# Nanobody substitutions against an Ottowia peptidoglycan-binding domain-containing protein

Target, possibly one domain of the protein: MVTAPLPGRPEPAPVVAPARLTLRDAQTRLNGMGYDAGPADGVVGRRTAAALRAFQRDHGLPDSGRLDEATRQALTAPR

Starting nanobody, numbered sequentially: QVQLQESGGGLVQAGGSLRLSCAKSGRDLSGFAMGWFRQAPGKEREFVAAIRYSGDRTNYADSVKGRFTILRDKGMNTAYLQMNSLEPEDTAVYYCAAYFLGPSPRLNEWFWGQGTQVTVSS

Folding the sequences together gives this model.
């Protein structure tokens, strides 16, 4: 699994663009960043939308509340 | 380079308590958040708790609210996870994670510890 990207660190270089960040992965990362996305269940609920907006505002992105491409890139961050 | 060192894991009886520690060392980065994740055998990794550098903003997985408390020292160099009222279902490898902001979103970095085993016996 990449269901446990915990051990050690995320995939390192060479930096081949990784598979697109899933909503579940985004929820997990938002939670780890201190944004309350609720359960990482892959469903956009009120908590997840609010967490996305907060993340977007803090990172200078349009605060759409959706996992758009710019938001995916910001959550994926090089590693 | 940034290193995270976890400590405080071990074996504890149900109803007991443990405190985990995660110390950050290495280069100075603007810290944004530190947190804890866990993975039980045969299960997916799950979020446990996080604390943001600006203020004492915390969030917890629903399964640990009221039992676990995340704390930090002033410098965000050390985060603690106080785990009370432990149950066998809390048995897992607990990982510390730290999230740092770069000059742009594409340069934000995650760092992970090696994990520490927590085993709760009945």
């Amino acid at each position: 699994m990449v269901t446990a990207p915990l051990p050690g660190r995320p995939e390192p270089a060479p930096v081949v663009a990784p598979a697109r960040l899933t909503l579940r992965d985004a929820q997990t990362r938002l939670n780890g960043m201190g944004y309350d996305a609720g359960p990482a269940d892959g469903v956009v609920g009120r908590r997840t939308a609010a967490a996305l907006r907060a993340f977007q505002r803090d990172h200078g992105l349009p605060d759409s509340g959706r996992l758009d491409e710019a938001t995916r890139q910001a959550l994926t961050a090089p590693r | 380079q940034v290193q995270l060192q976890e400590s405080g894991g071990g074996l504890v009886q149900a109803g007991g308590s443990l405190r985990l520690s995660c110390a950050k060392s290495g280069r100075d980065l603007s810290g944004f958040a530190m947190g804890w994740f866990r993975q039980a055998p045969g299960k997916e990794r799950e979020f446990v708790a996080a604390i943001r550098y600006s203020g004492d903003r915390t969030n917890y997985a629903d399964s640990v609210k009221g039992r676990f408390t995340i704390l930090r020292d002033k410098g965000m160099n050390t985060a603690y996870l106080q785990m009370n009222s432990l149950e066998p279902e809390d048995t897992a490898v607990y990982y510390c994670a730290a999230y740092f902001l770069g000059p742009s979103p594409r340069l934000n970095e995650w760092f992970w510890g090696q994990g520490t085993q927590v085993t709760v016996s009945s």

All structures and binding changes here are computational predictions, not measurements.

## 1. Arg52Trp

Q: The starting nanobody, our first template, has no reliably modelled pose, so its contacts are unknown. Does Arg52Trp in CDR2 gain or lose affinity?

A: It loses predicted affinity. The pose remains uncertain, so no contact explains why.

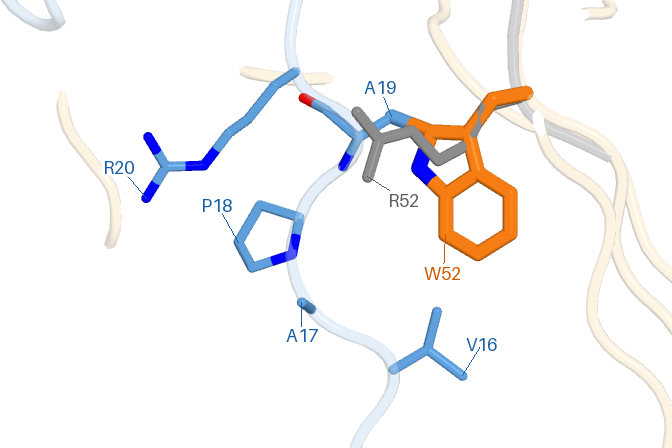
Arg52Trp with target Val16 to Arg20, the old binder overlaid on the new pose (old side chain gray, new orange, target blue). The close-ups each come from a single predicted structure, whose polar contacts are dashed; the discussion ignores those that don't recur across predictions.

## 2. Ala33Trp

Q: The contacts of binder Ala33, in CDR1, are likewise unknown. Is there any benefit from Ala33Trp?

A: None; it is a predicted liability, again without a trustworthy pose to interpret.

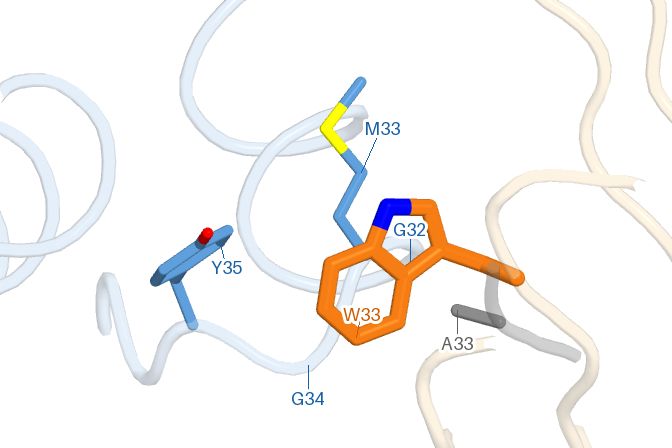
Ala33Trp with target Gly32 to Tyr35.

## 3. Glu109Ser

Q: Binder Glu109, in CDR3, has no known partner either. Does Glu109Ser make a stronger binder or a weaker one?

A: A stronger one, by prediction, and it becomes the template. A pose emerges, with Ser109 grazing target Ala77. So light a contact suggests that removing glutamate matters more than adding serine.

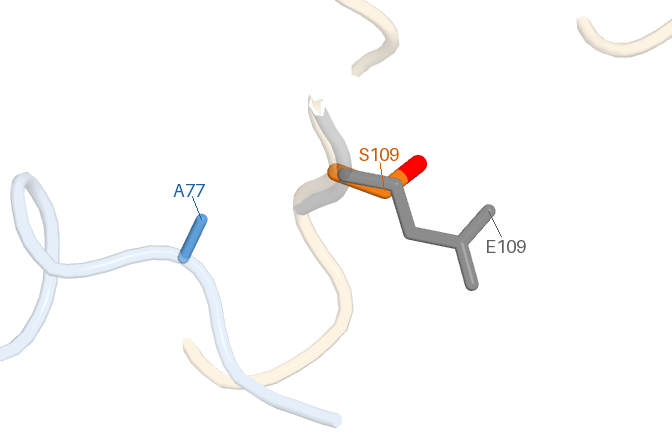
Glu109Ser with target Ala77.

## 4. Trp110Tyr

Q: Binder Trp110, in CDR3, lies against target Arg29, Gly32 and Met33. True or false: Trp110Tyr weakens binding.

A: True, predicted binding weakens. The pose becomes uncertain, perhaps because the smaller ring covers this helical patch less well.

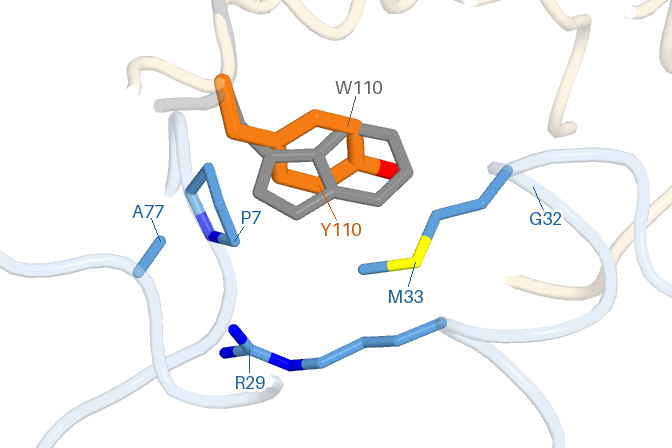
Trp110Tyr overlaid on the earlier pose, with target Arg29, Gly32 and Met33.

## 5. Arg52Trp with Ser109

Q: Binder Arg52 now rests against target Met33, Gly34 and Tyr35 and forms a salt bridge with Asp58. Is Arg52Trp a stronger binder on this template?

A: No, it is predicted to be far weaker. No dependable pose remains. A rigid, neutral indole probably cannot replace arginine's reach and charge.

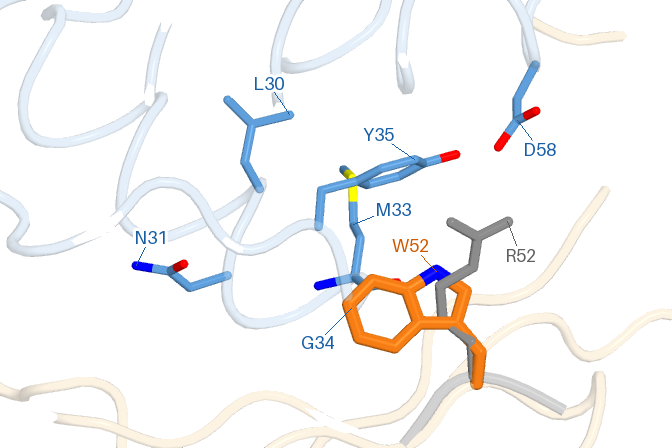
Arg52Trp overlaid on the earlier pose, with target Met33, Gly34, Tyr35 and Asp58.

## 6. Leu107Ser, Asn108Tyr and Trp110Glu

Q: In CDR3, Leu107 has no steady partner, Asn108 brushes target His59, Ala74, Ala77 and Pro78, and Trp110 covers target Arg29, Gly32 and Met33. With Leu107Ser, Asn108Tyr and Trp110Glu, would the binder hold more firmly?

A: Yes, far more firmly in the model, and this becomes the template. Tyr108 nestles against target Arg29, Met33, Leu75, Thr76 and Ala77, Glu110 forms a salt bridge with target Arg29, and Ser107 stays free.

The pose shifts: binder Phe32 gains target Met33 and His59, and binder Tyr99 gains target Gly32, while binder Arg52 and Pro105 leave target Gly34 and Ala74, respectively. Aromatic packing and charge pairing plausibly help, but no substitution can be credited alone.

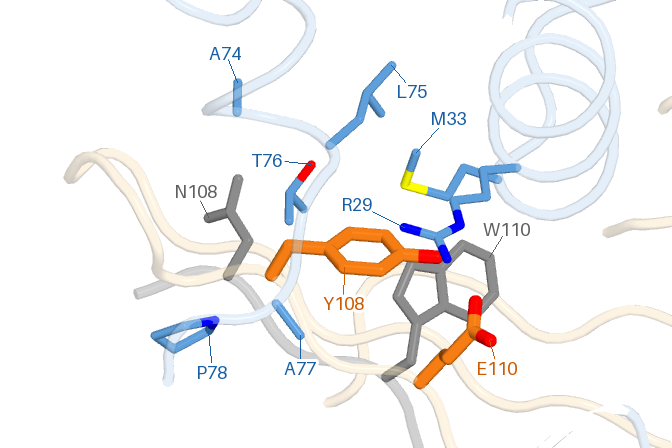
Asn108Tyr and Trp110Glu with target Arg29, Met33 and Ala74 to Pro78.

## 7. Arg52Tyr

Q: Binder Arg52 now leans only on target Tyr35. Does Arg52Tyr gain or lose affinity?

A: Predicted affinity falls sharply, and the pose becomes unreliable. Both aromatics tried here fare badly, suggesting a need for a flexible, positive side chain.

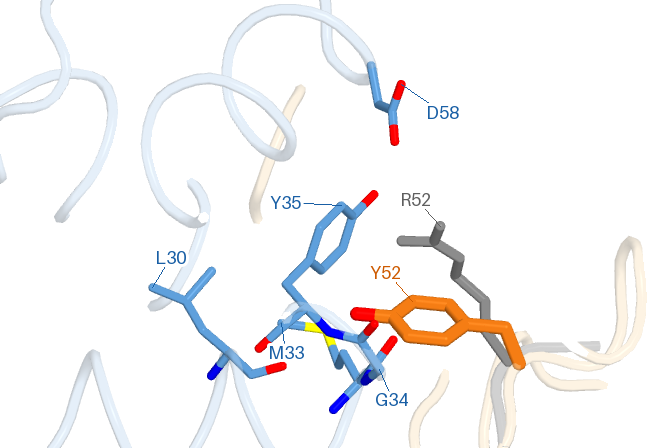
Arg52Tyr overlaid on the earlier pose, with target Gly34, Tyr35 and Asp58.

## 8. Arg106Ser

Q: Binder Arg106, in CDR3, skims target Gln73, Thr76 and Pro78. Does Arg106Ser bring any benefit?

A: None; it is a large predicted liability. Ser106 grazes target Gln73 and Ala74, and binder Asn59 loses its hydrogen bond to target Asn31. The local contacts explain little, so the cost may be indirect.

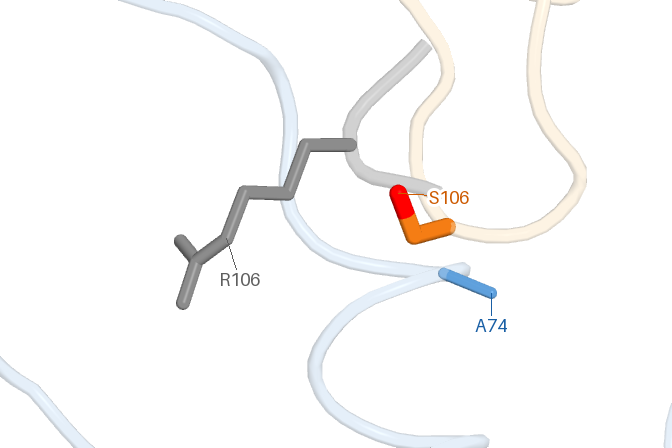
Arg106Ser with target Ala74, the old binder overlaid on the new pose.

## 9. Phe32Asp, Gly35Asn and Tyr99Lys

Q: In CDR1, Phe32 contacts target Met33, Tyr35 and His59, and Gly35 brushes target Gly32. In CDR3, Tyr99 covers target Gly32 and Met33. Do Phe32Asp, Gly35Asn and Tyr99Lys together strengthen or weaken binding?

A: They greatly weaken predicted binding, leaving no credible pose. Replacing two rings with charges may strip the packing around target Met33, and asparagine may crowd target Gly32, but these effects cannot be separated.

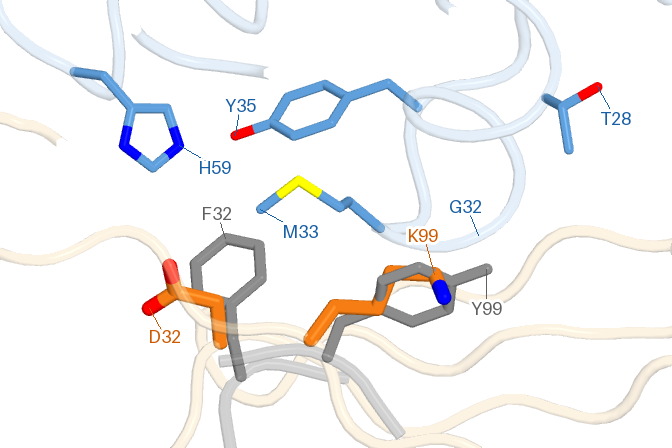
Phe32Asp and Tyr99Lys with target Gly32, Met33, Tyr35 and His59.

## 10. Gly102Ser

Q: Binder Gly102, in CDR3, lightly contacts target His59. True or false: Gly102Ser weakens binding.

A: True, and the computed loss is large. Ser102 has no steady partner, the pose moves, and binder Leu101 leaves target Phe55. Binder Arg106 gains contacts with target Gly60 and Leu61, and binder Tyr108 hydrogen-bonds to target Arg29, without compensating. Glycine may permit a loop shape that serine disfavors.

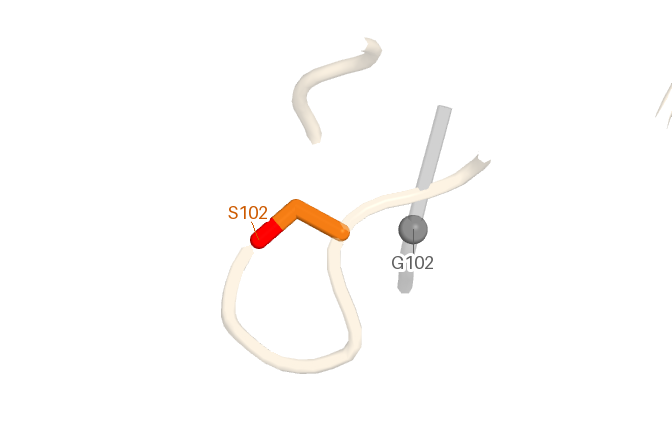
Gly102Ser, with no target residue near enough to draw.

## 11. Leu101Met, Gly102Val and Arg106Leu

Q: Binder Leu101 sits against target Phe55 and His59, while binder Gly102 and Arg106 make the light contacts described above. Do Leu101Met, Gly102Val and Arg106Leu give a stronger binder?

A: No, it is modelled as weaker. Met101 and Val102 find no steady partners, while Leu106 meets target His59. Binder Tyr108 trades packing with target Ala77 for a backbone hydrogen bond to Ala74. Losing the contact with target Phe55 may contribute, though no substitution is isolated.

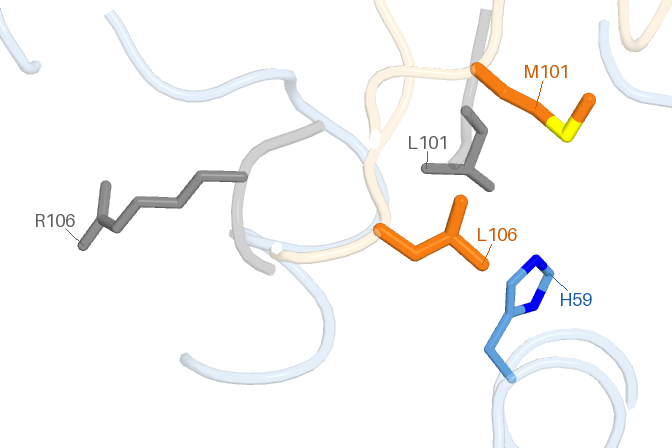
Leu101Met and Arg106Leu with target His59, the old binder overlaid on the new pose.

## 12. Phe32Glu

Q: Binder Phe32 rests against target Met33, Tyr35 and His59. With Phe32Glu, would the binder hold more firmly?

A: Yes, by prediction, and this becomes the template. Glu32 still contacts target Met33 and now hydrogen-bonds to His59. Its methylenes probably preserve packing while its carboxylate suits the histidine. The shorter aspartate of design 9 came with other substitutions, so it offers no clean comparison.

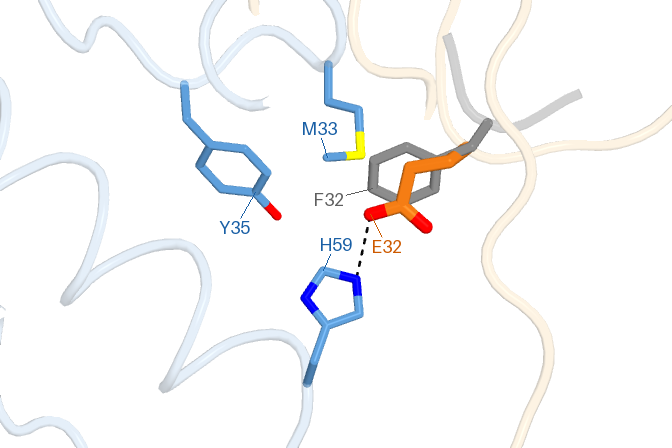
Phe32Glu with target Met33, Tyr35 and His59.

## 13. Glu32Ile

Q: Binder Glu32 spans target Met33 and His59. Does Glu32Ile gain or lose affinity?

A: Predicted affinity drops steeply. Ile32 only grazes target Met33, binder Leu101 leaves target Phe55 and His59, and binder Asn59 leaves target Gly34. Binder Tyr108 gains a hydrogen bond to target Leu75's backbone, apparently too little to replace glutamate's polar anchor.

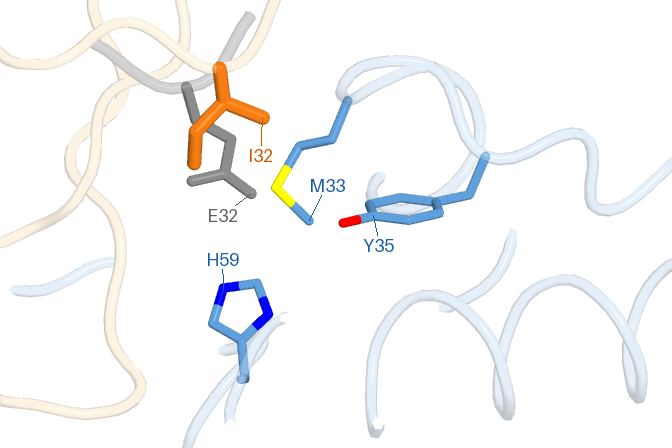
Glu32Ile with target Met33, Tyr35 and His59.

## 14. Ser107Thr

Q: Binder Ser107 now brushes target Pro78. Is there any benefit from Ser107Thr?

A: Neither benefit nor harm is predicted, and the template keeps serine. Thr107 sits more snugly against target Pro78, but that contact seems to matter little.

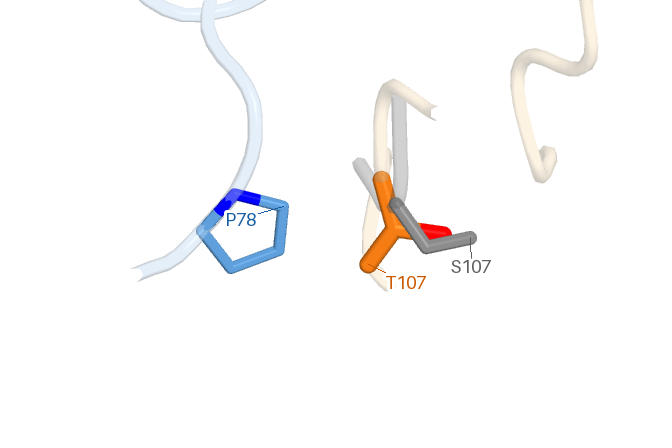
Ser107Thr with target Pro78.

## 15. Glu32Leu

Q: Binder Glu32 still engages target Met33 and His59. Is the Glu32Leu design stronger or weaker?

A: Far weaker, in the model. Leu32 merely skims target Met33 and the pose shifts, with binder Trp112 reaching target Pro10 and binder Leu101 leaving target Phe55. As with isoleucine, the likely fault is a side chain that cannot hydrogen-bond to target His59.

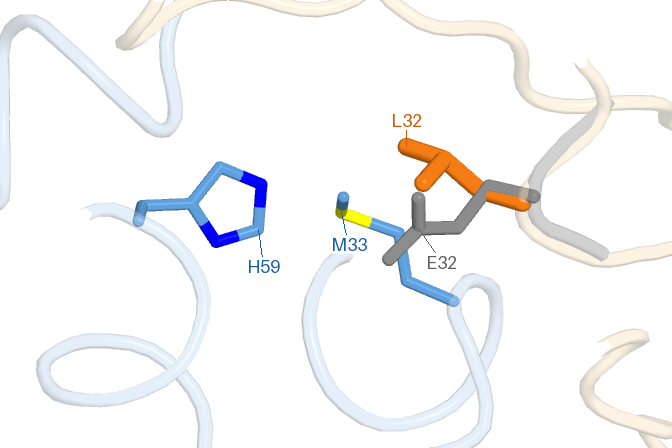
Glu32Leu with target Met33 and His59, the old binder overlaid on the new pose.

## 16. Ala33Val

Q: Binder Ala33 tucks against target Met33. True or false: Ala33Val weakens binding.

A: True, predicted binding is far weaker, and no reliable pose remains. Together with the tryptophan in design 2, this suggests room for little more than a methyl group.

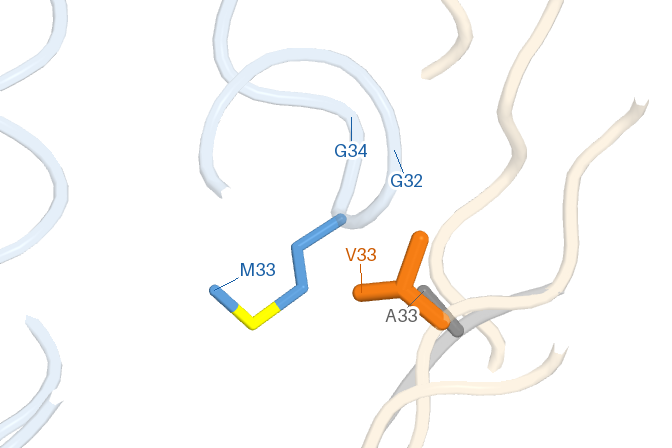
Ala33Val overlaid on the earlier pose, with target Gly32, Met33 and Gly34.

## What this target wants

Design 12 is the best, with a confidently modelled interface and far stronger predicted binding than the start. It carries Phe32Glu, Leu107Ser, Asn108Tyr, Glu109Ser and Trp110Glu.

Final sequence: QVQLQESGGGLVQAGGSLRLSCAKSGRDLSGEAMGWFRQAPGKEREFVAAIRYSGDRTNYADSVKGRFTILRDKGMNTAYLQMNSLEPEDTAVYYCAAYFLGPSPRSYSEFWGQGTQVTVSS

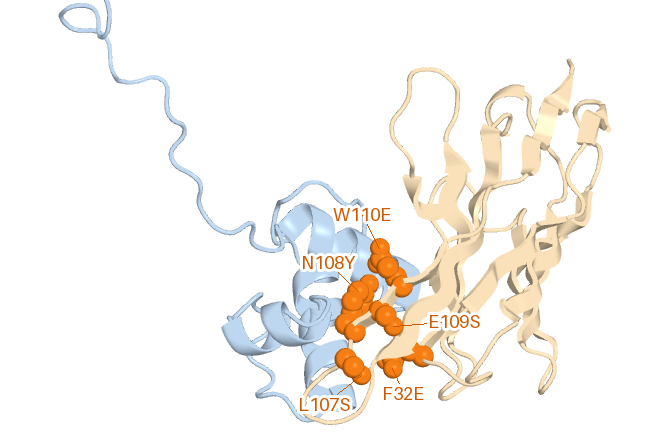
The final complex, target pale blue and binder pale orange, with side chains that differ from the start as orange spheres.

The predictions favor surrounding target Gly32 and Met33 with aromatic binder residues (Phe37, Phe47, Tyr99, Tyr108) and small ones (Ala33, Ala50), while binder Leu101 covers target Phe55 and His59.

Around this core they favor matched polar partners. Binder Glu32 and Asn59 hydrogen-bond to target His59 and Asn31, respectively. Binder Arg52, Asp62 and Glu110 form salt bridges with target Asp58, Arg47 and Arg29, in that order.

They also favor keeping binder Gly102 and Arg106 despite their modest contacts, whereas position 107 accepts serine or threonine. They disfavor bulk at binder position 33, aromatics at 52, and branched hydrophobic side chains at 32.